The target is a bacterial TfoX N-terminal domain-containing protein.

Target sequence: MTTEEAFYTSIGQSISEAEQSQMFGKPCFKINGKAFVSFFQDAMVFKLTGNTREAALQLAGAVLFDPSGKNRPMKEWIQVPYAHQSEWSRLAQEAFQYVKSNKTRMQ

Starting nanobody, numbered sequentially along the chain: QVQLQESGGGLVQPGGSLRLSCAASGFTGSTVATSWVRQAPGEGREWVSYIYTRTGSTYYADSVKGRFTIARDNVKNTLYLLMDSLKSDDTAVYYCARIIPISVIGGWPKLEIVWGQGTQVTVSS

The predicted pose of the binder on its target:
Amino acid sequence: MTTEEAFYTSIGQSISEAEQSQMFGKPCFKINGKAFVSFFQDAMVFKLTGNTREAALQLAGAVLFDPSGKNRPMKEWIQVPYAHQSEWSRLAQEAFQYVKSNKTRMQ
Amino acid sequence: QVQLQESGGGLVQPGGSLRLSCAASGFTGSTVATSWVRQAPGEGREWVSYIYTRTGSTYYADSVKGRFTIARDNVKNTLYLLMDSLKSDDTAVYYCARIIPISVIGGWPKLEIVWGQGTQVTVSS
């Protein structure tokens, strides 16, 4: 486990009601069976909407999450590099609240 | 103000055992995780084991599963790493580390790592 992954895991473990899990062989944390964060290539990935999503995309090096690598990005999943790890805890809480309140199926 | 001090490192033969200790002082706030991290010469840091405060869950790197045991004593504010069946690949400086929240103005706390000084473990024949 790298320092990047240790921060990711610690953030997810600090969120009450979050369950550590996997999504298509990738690490994630879930609320009510729905993933709200993941970890990919030493970066943390967040399911975000609205103003938080747009602000996260403006962070240097942030991109839409594309786990296939074939230019098929997921519109609500934002990959944020470790250089911005000071934002990770806040973004994880926003993602948690967004997904917790969302009644749309997210498997 | 917050300090971590490791002890218990040394020279040991392959197959041997050691117990590392980490005494913590000056902590008045919460801790998210307590952990052991090692760094071999010329290598990056590897998180060997950790305990998460909220759940009490423990985790081990695959390289040490079944050989190392993490434990804590909350009364003494001390973290332990019991190392059995040591191999030459376990040679490293071992640090205890705490992941703590720190407050930021107008926002959610961010997480930071508090590091100890490190203790050398050398496994050689």
């Amino acid at each position: 486990m790298t320092t990047e992954e240790a921060f990711y895991t610690s953030i997810g473990q600090s969120i009450s009601e979050a369950e550590q899990s996997q999504m298509f062989g990738k690490p994630c944390f879930k609320i009510n069976g729905k993933a709200f964060v993941s970890f990919f290539q030493d970066a943390m990935v967040f399911k975000l909407t609205g103003n938080t999503r747009e602000a996260a995309l403006q962070l240097a090096g942030a991109v839409l999450f594309d786990p296939s690598g074939k230019n098929r990005p997921m519109k609500e999943w934002i990959q944020v590099p470790y250089a911005h790890q000071s934002e990770w805890s806040r973004l994880a809480q926003e993602a948690f609240q967004y997904v917790k309140s969302n009644k749309t199926r997210m498997q | 103000q917050v300090q971590l001090q490791e002890s218990g490192g040394g020279l040991v033969q392959p197959g041997g055992s050691l117990r590392l200790s980490c005494a913590a002082s000056g902590f008045t706030g919460s801790t998210v995780a307590t952990s052991w991290v090692r760094q071999a010469p010329g290598e990056g840091r590897e998180w060997v084991s950790y305990i998460y405060t909220r759940t009490g869950s423990t985790y081990y790197a695959d390289s040490v599963k079944g050989r190392f045991t993490i434990a804590r004593d909350n009364v003494k504010n001390t973290l332990y790493l019991l190392m059995d069946s040591l191999k030459s690949d376990d040679t490293a400086v071992y640090y205890c580390a705490r992941i703590i929240p720190i407050s930021v103005i107008g926002g959610w706390p961010k997480l930071e790592i508090v590091w100890g000084q490190g203790t050398q473990v050398t496994v050689s024949s």

All structures and binding outcomes here are predictions from computer models, not measurements.

## Round 1: K110E

The nanobody edit K110E is predicted to diminish binding relative to the starting design. K110, in the CDR3 loop, rests against S86 of the target, whereas the glutamate variant cannot be placed reliably on the target. Reversing the charge or shortening the side chain could be responsible, and a contact with a neutral serine does not settle which. The starting design remains the current lead.

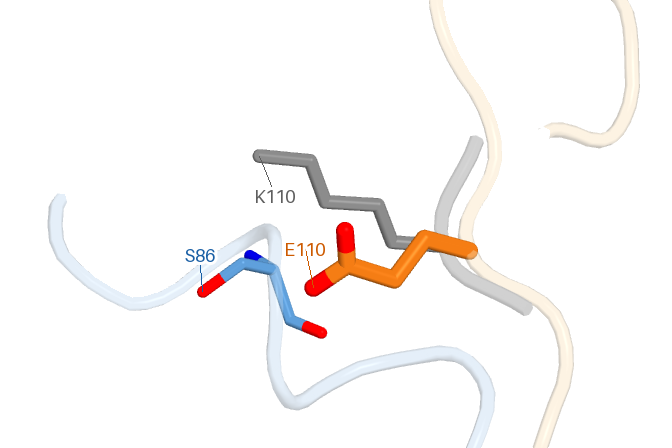
K110E beside target S86, with the old side chain in gray, the new one in orange and target residues in blue. Each close-up shows one of several predicted models, with close polar atoms joined by dashes; the text counts only contacts that most of the models share.

## Round 2: I113Y

With I113Y in CDR3, the nanobody is predicted to bind worse. The isoleucine makes a nonpolar contact with the ring of target F7, and no dependable model of the complex emerges once it is replaced. Although tyrosine can pair well with aromatic rings, it may be too long or too polar for this spot. I113 stays.

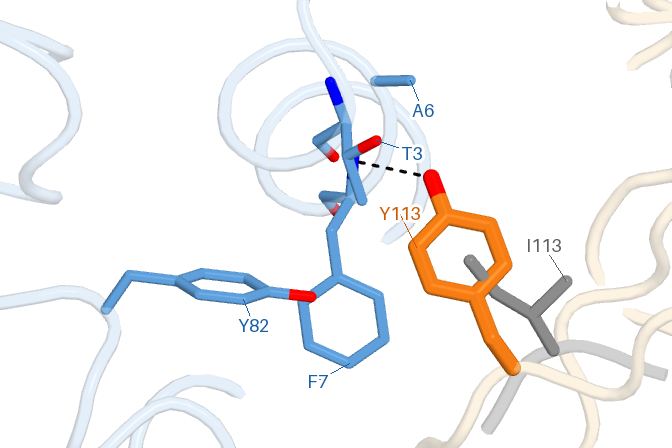
I113Y with target residues T3, A6, F7 and Y82.

## Round 3: Y52S

Y52S, in CDR2, is predicted to diminish binding. The tyrosine lies across T9, S10 and Q13, about one turn of a target helix. How the serine variant would sit is uncertain, but so small a side chain probably cannot cover the same surface. The edit is dropped.

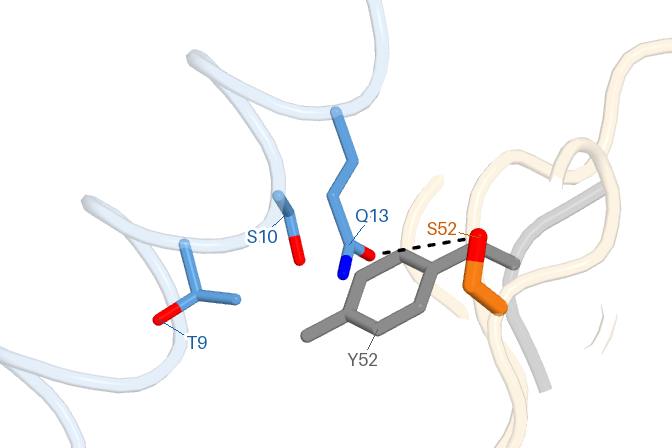
Y52S against target T9, S10 and Q13.

## Round 4: Y50V/Y52I

The CDR2 pair Y50V/Y52I gives a design that is predicted to bind worse. In the current lead, Y50 touches target M1 while Y52 covers target T9, S10 and Q13. The variant has no well-defined binding arrangement. Exchanging broad rings for short, branched side chains plausibly leaves gaps, although this round cannot divide the loss between the edits. Neither is kept.

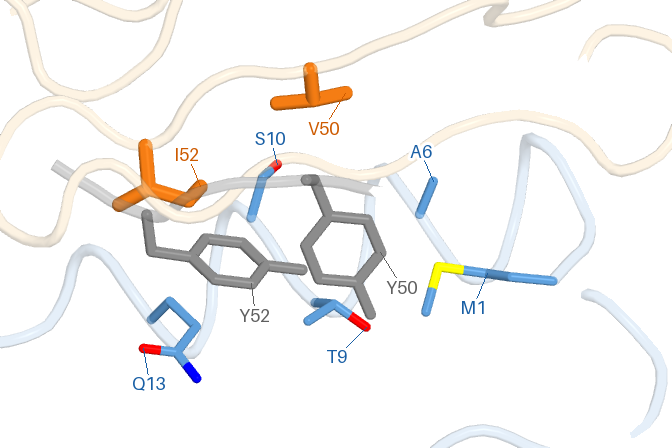
Y50V/Y52I with target M1, A6, T9, S10 and Q13.

## Round 5: I99V/L111D

Together, I99V/L111D in CDR3 are predicted to diminish binding sharply. Binder I99 meets target S10, and binder L111 nestles against target F7, S10 and I11. The contacts of their replacements cannot be assigned with confidence. Putting a charged aspartate against a largely nonpolar patch is a likely cost, since the carboxylate would have to give up its surrounding water. The shorter valine may contribute too, and both edits are discarded.

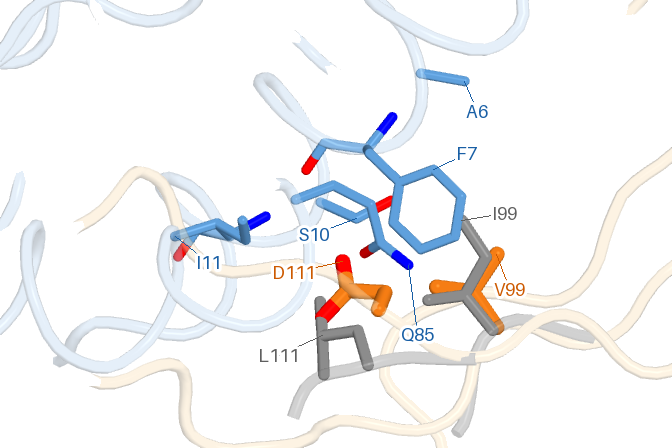
I99V/L111D laid onto the earlier design's pose, with target A6, F7, S10, I11 and Q85.

## Round 6: Y52I/E112D

The Y52I/E112D variant is predicted to bind worse than the current lead. Binder Y52 spans target T9, S10 and Q13, while E112 in CDR3 only grazes target F7. That difference makes the lost ring a natural suspect, but the edits come together and the variant's placement is unresolved, so this comparison isolates neither. The current lead is unchanged.

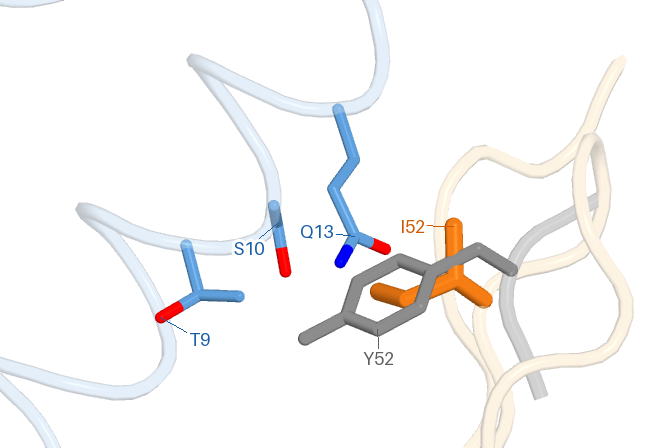
Y52I, one edit of the pair, near target T9, S10 and Q13.

## Round 7: V32G

In CDR1, V32G is predicted to diminish binding. The valine leans on target S10, and the glycine variant yields no trustworthy complex. Glycine removes the contacting side chain and also makes the backbone more flexible, either of which could loosen the fit to the helix. V32 is retained.

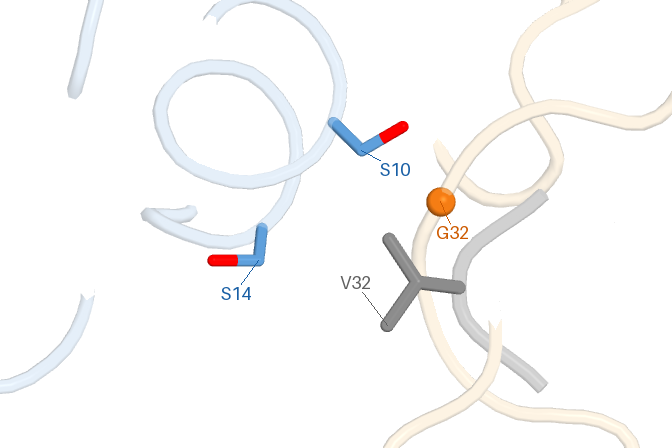
V32G with target S10 and S14.

## Round 8: I99Y

A nanobody carrying I99Y is predicted to bind worse. The isoleucine sits against target S10, but where the tyrosine would lie is unclear. A small residue such as serine lets a partner come close to the helix backbone, so there may be too little room here for a rigid ring. The edit is set aside.

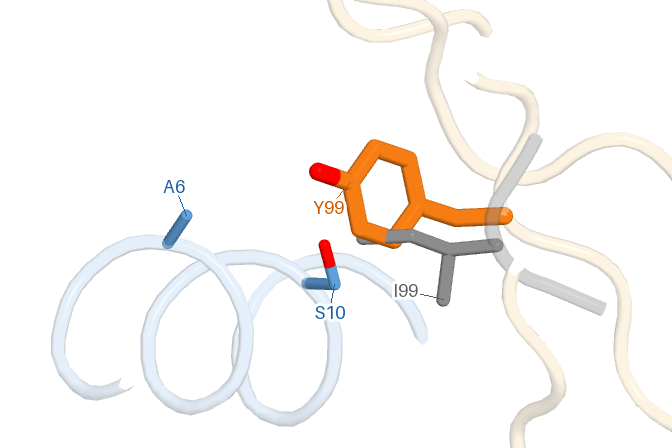
I99Y facing target A6 and S10.

## Round 9: R54Y

R54Y, in CDR2, is predicted to diminish binding greatly. The arginine hydrogen-bonds to the target backbone at Q13 and I15 and touches S16, where the helix gives way to a loop. With tyrosine, the model finds no convincing fit. The end of a helix exposes carbonyl oxygens that suit arginine's positive, hydrogen-donating tip, and a neutral phenol is probably a poor substitute. R54 stays.

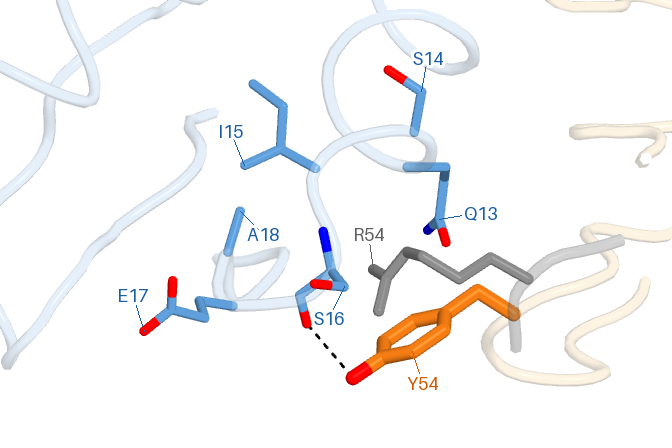
R54Y beside the target stretch from Q13 to A18.

## Round 10: Y52I

On its own, Y52I is predicted to bind worse. The ring that covers target T9, S10 and Q13 is gone, and no reliable contacts can be given for isoleucine. This edit is thus enough to cause a loss without its partners from rounds 4 and 6, though they need not be harmless. Since serine also falls short, the site seems to prefer tyrosine's flat shape, its hydroxyl or both. The starting design is still the current lead.

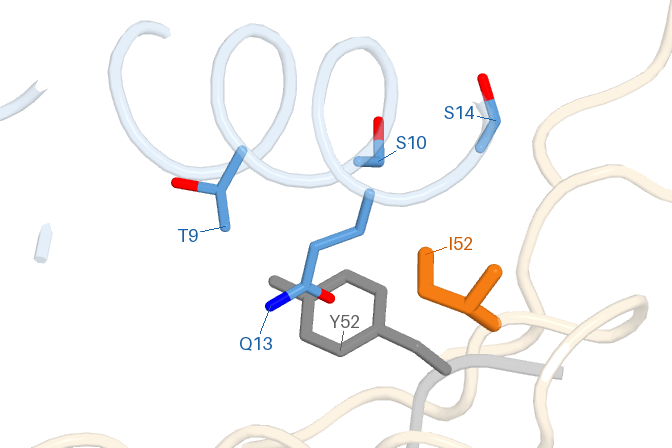
Y52I with target T9, S10, Q13 and S14.

## Round 11: Y50F

Y50F is predicted to boost binding. The tyrosine contacts target M1, and phenylalanine keeps that contact while also reaching target A6. The only chemical difference is the hydroxyl, whose removal may let the ring settle more comfortably against these nonpolar side chains.

Neighboring contacts shift as well. Binder W47, in the framework, gains a hydrogen bond to target T3 and loses its backbone hydrogen bond with M1. Binder Y59 now touches target M1 but gives up its hydrogen bond to Q20, and binder Y52 loses contact with target S10. The benefit may reflect this whole adjustment. The Y50F design becomes the current lead.

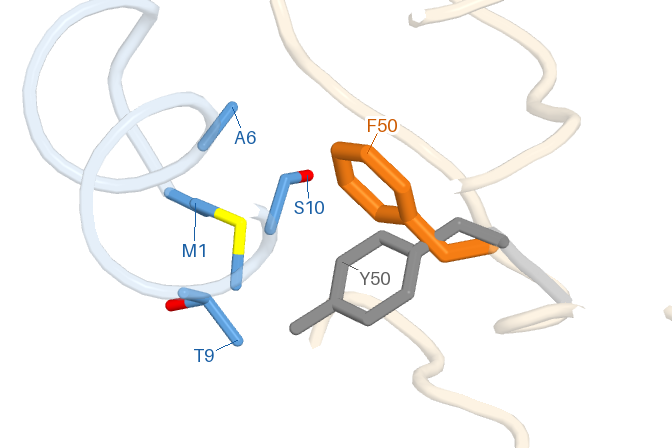
Y50F among target M1, A6, T9 and S10.

## Round 12: S57N/P109Y

Adding S57N/P109Y gives a design that is predicted to bind better. In CDR2, S57 has no lasting contact with the target, whereas the longer asparagine hydrogen-bonds to target Q13. In CDR3, P109 only brushes target S89 in the current lead, and tyrosine rests against it. Binder Y52 also regains target S10, while binder W47 stops packing against target M1 and T2.

The new amide pairing, the broader aromatic surface or both could account for the gain. Both edits are carried forward alongside F50.

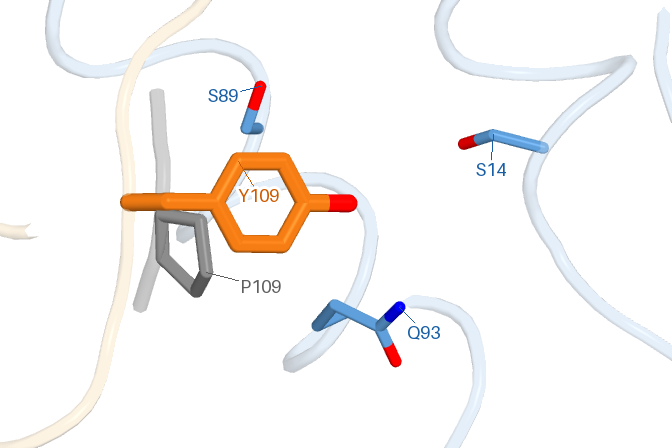
P109Y, one edit of the pair, with target S14, S89 and Q93.

## Round 13: A33N/I99Y

With A33N/I99Y, the nanobody is predicted to bind much worse. A33 in CDR1 lies at the edge of contact with target S10, the residue that binder I99 presses against. The variant cannot be positioned with confidence, but enlarging both side chains may crowd the same part of the helix. I99Y is already unfavorable alone in round 8, though in a different background, so the share due to A33N is uncertain. Neither edit is kept.

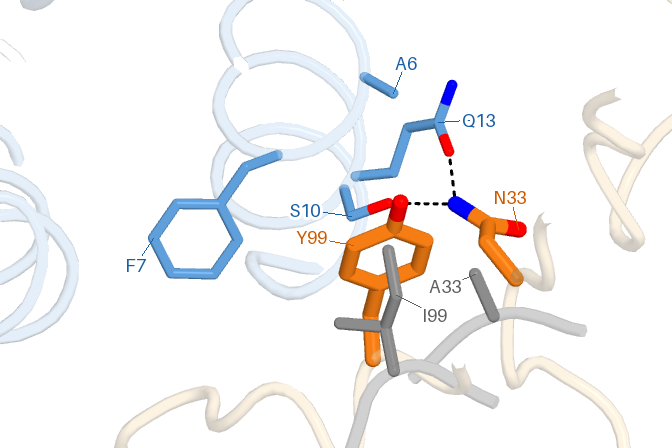
A33N/I99Y with target A6, F7, S10 and Q13.

## Round 14: F50M

F50M is predicted to boost binding. Methionine touches the same target residues as phenylalanine, M1 and A6, so its direct partners do not explain the gain. The difference appears at binder W47, which recovers its backbone hydrogen bond with target M1 and its packing against M1 and T2. A flexible nonpolar chain may fill the site while leaving the target's N-terminus more freedom to approach the framework. M50 joins N57 and Y109 in the current lead.

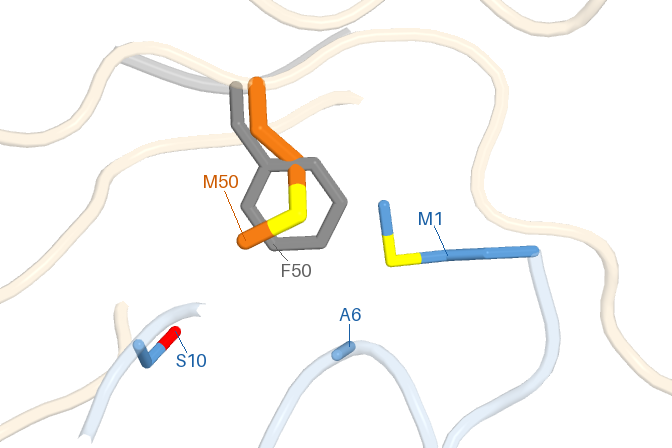
F50M next to target M1, A6 and S10.

## Round 15: I99S

I99S is predicted to diminish binding substantially. In the current lead, the isoleucine fits against target A6 and S10, whereas serine scarcely reaches S10. Binder M50 also loses target A6, and binder W47 loses its contact with target T2 and its hydrogen bond to T3.

New contacts form farther along the target: binder V32 and Y109 meet S14, and binder R54 hydrogen-bonds to the backbone of A18. They evidently do not compensate for what is probably a gap in the middle of the interface. I99 is retained.

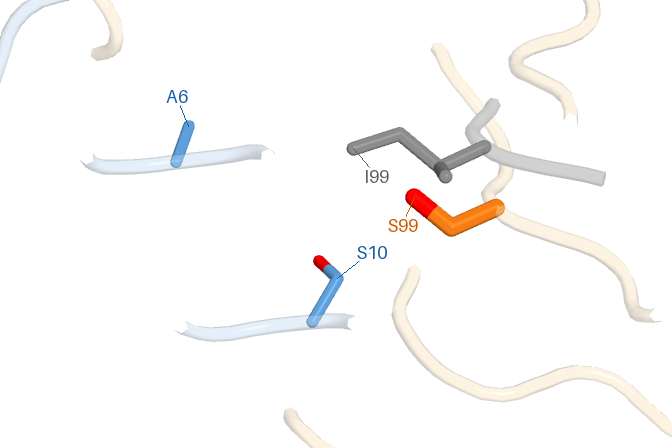
I99S opposite target A6 and S10.

## Round 16: N57Y

The N57Y variant is predicted to bind worse. Asparagine hydrogen-bonds to target Q13, while the larger tyrosine makes only glancing contact with it. The compact amide seems to put a bonding group at a suitable distance, which the ring does not. This supports a role for N57, without proving that it explains round 12, and the asparagine stays.

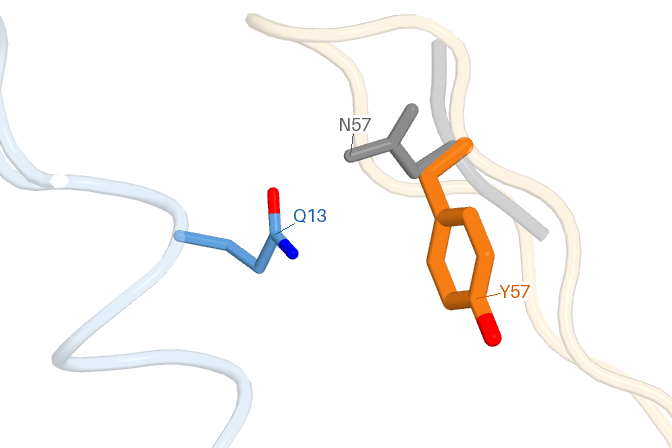
N57Y beside target Q13.

## Round 17: Y52S

Made this time in the current lead, Y52S is predicted to diminish binding severely. Here the tyrosine hydrogen-bonds to target T9 and covers T9, S10 and Q13. Serine touches and hydrogen-bonds to Q13 but leaves the others behind.

Binder V32 picks up target Q13 and S14, and binder M50 reaches target T9. Meanwhile, binder W47 loses its hydrogen bonds to target M1 and T3, along with its contact with T2. As in round 15, shrinking a central side chain appears to unsettle the hold on the target's N-terminus. The edit is not adopted.

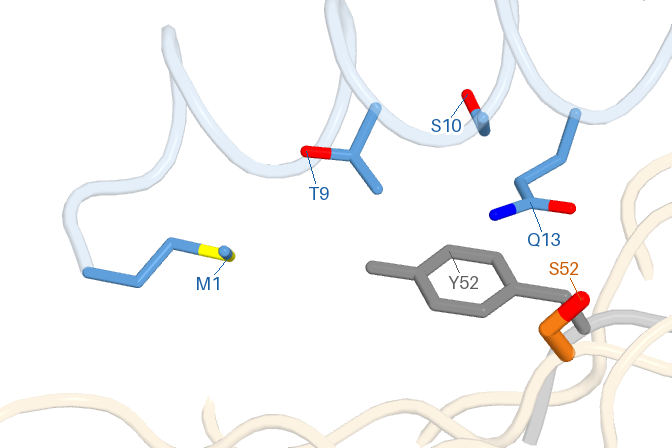
Y52S with target M1, T9, S10 and Q13.

## The resulting design

The best design overall is that of round 14. It differs from the start by Y50M/S57N/P109Y and is predicted to bind much better.

Final sequence: QVQLQESGGGLVQPGGSLRLSCAASGFTGSTVATSWVRQAPGEGREWVSMIYTRTGNTYYADSVKGRFTIARDNVKNTLYLLMDSLKSDDTAVYYCARIIPISVIGGWYKLEIVWGQGTQVTVSS

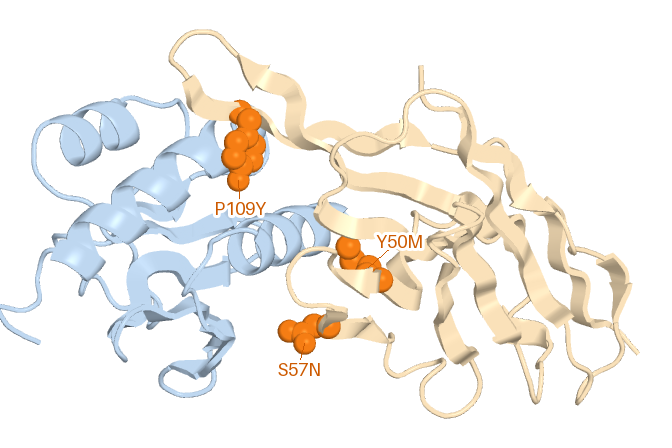
The whole final complex, with the target in pale blue, the binder in pale orange and the side chains changed by Y50M/S57N/P109Y as orange spheres.

## What the target asks of a binder

The predictions favor a binder that closely follows the target's first helix. At the N-terminal end, binder W47 lies along target M1, T2, T3 and A6, with binder Y59 also engaging M1, though neither binder position is varied here. Beside them, position 50 favors a nonpolar side chain, with methionine ahead of phenylalanine and phenylalanine ahead of tyrosine.

Along the middle of the helix, size and shape appear decisive. The models prefer valine to glycine at binder position 32, and tyrosine to serine or isoleucine at 52. At 99 they favor the medium-sized isoleucine over both a larger ring and a small polar group. Target F7 and I11 form a nonpolar patch that is met by the aliphatic binder residues L111 and I113.

Toward the helix's far end, hydrogen bonding is favored, with binder R54 addressing the target backbone and the short polar T55 and N57 addressing target Q13. On a separate target helix, binder W108 meets R90 and binder K110 meets S86. The case for binder Y109 is less clear, since it is never tested alone and is not among the final design's steady contacts.

The changes to avoid most, by these predictions, are serine at binder position 52 or 99, tyrosine in place of R54, and the pairs A33N/I99Y and I99V/L111D. Glutamate at 110 and tyrosine at 57 or 113 are also disfavored.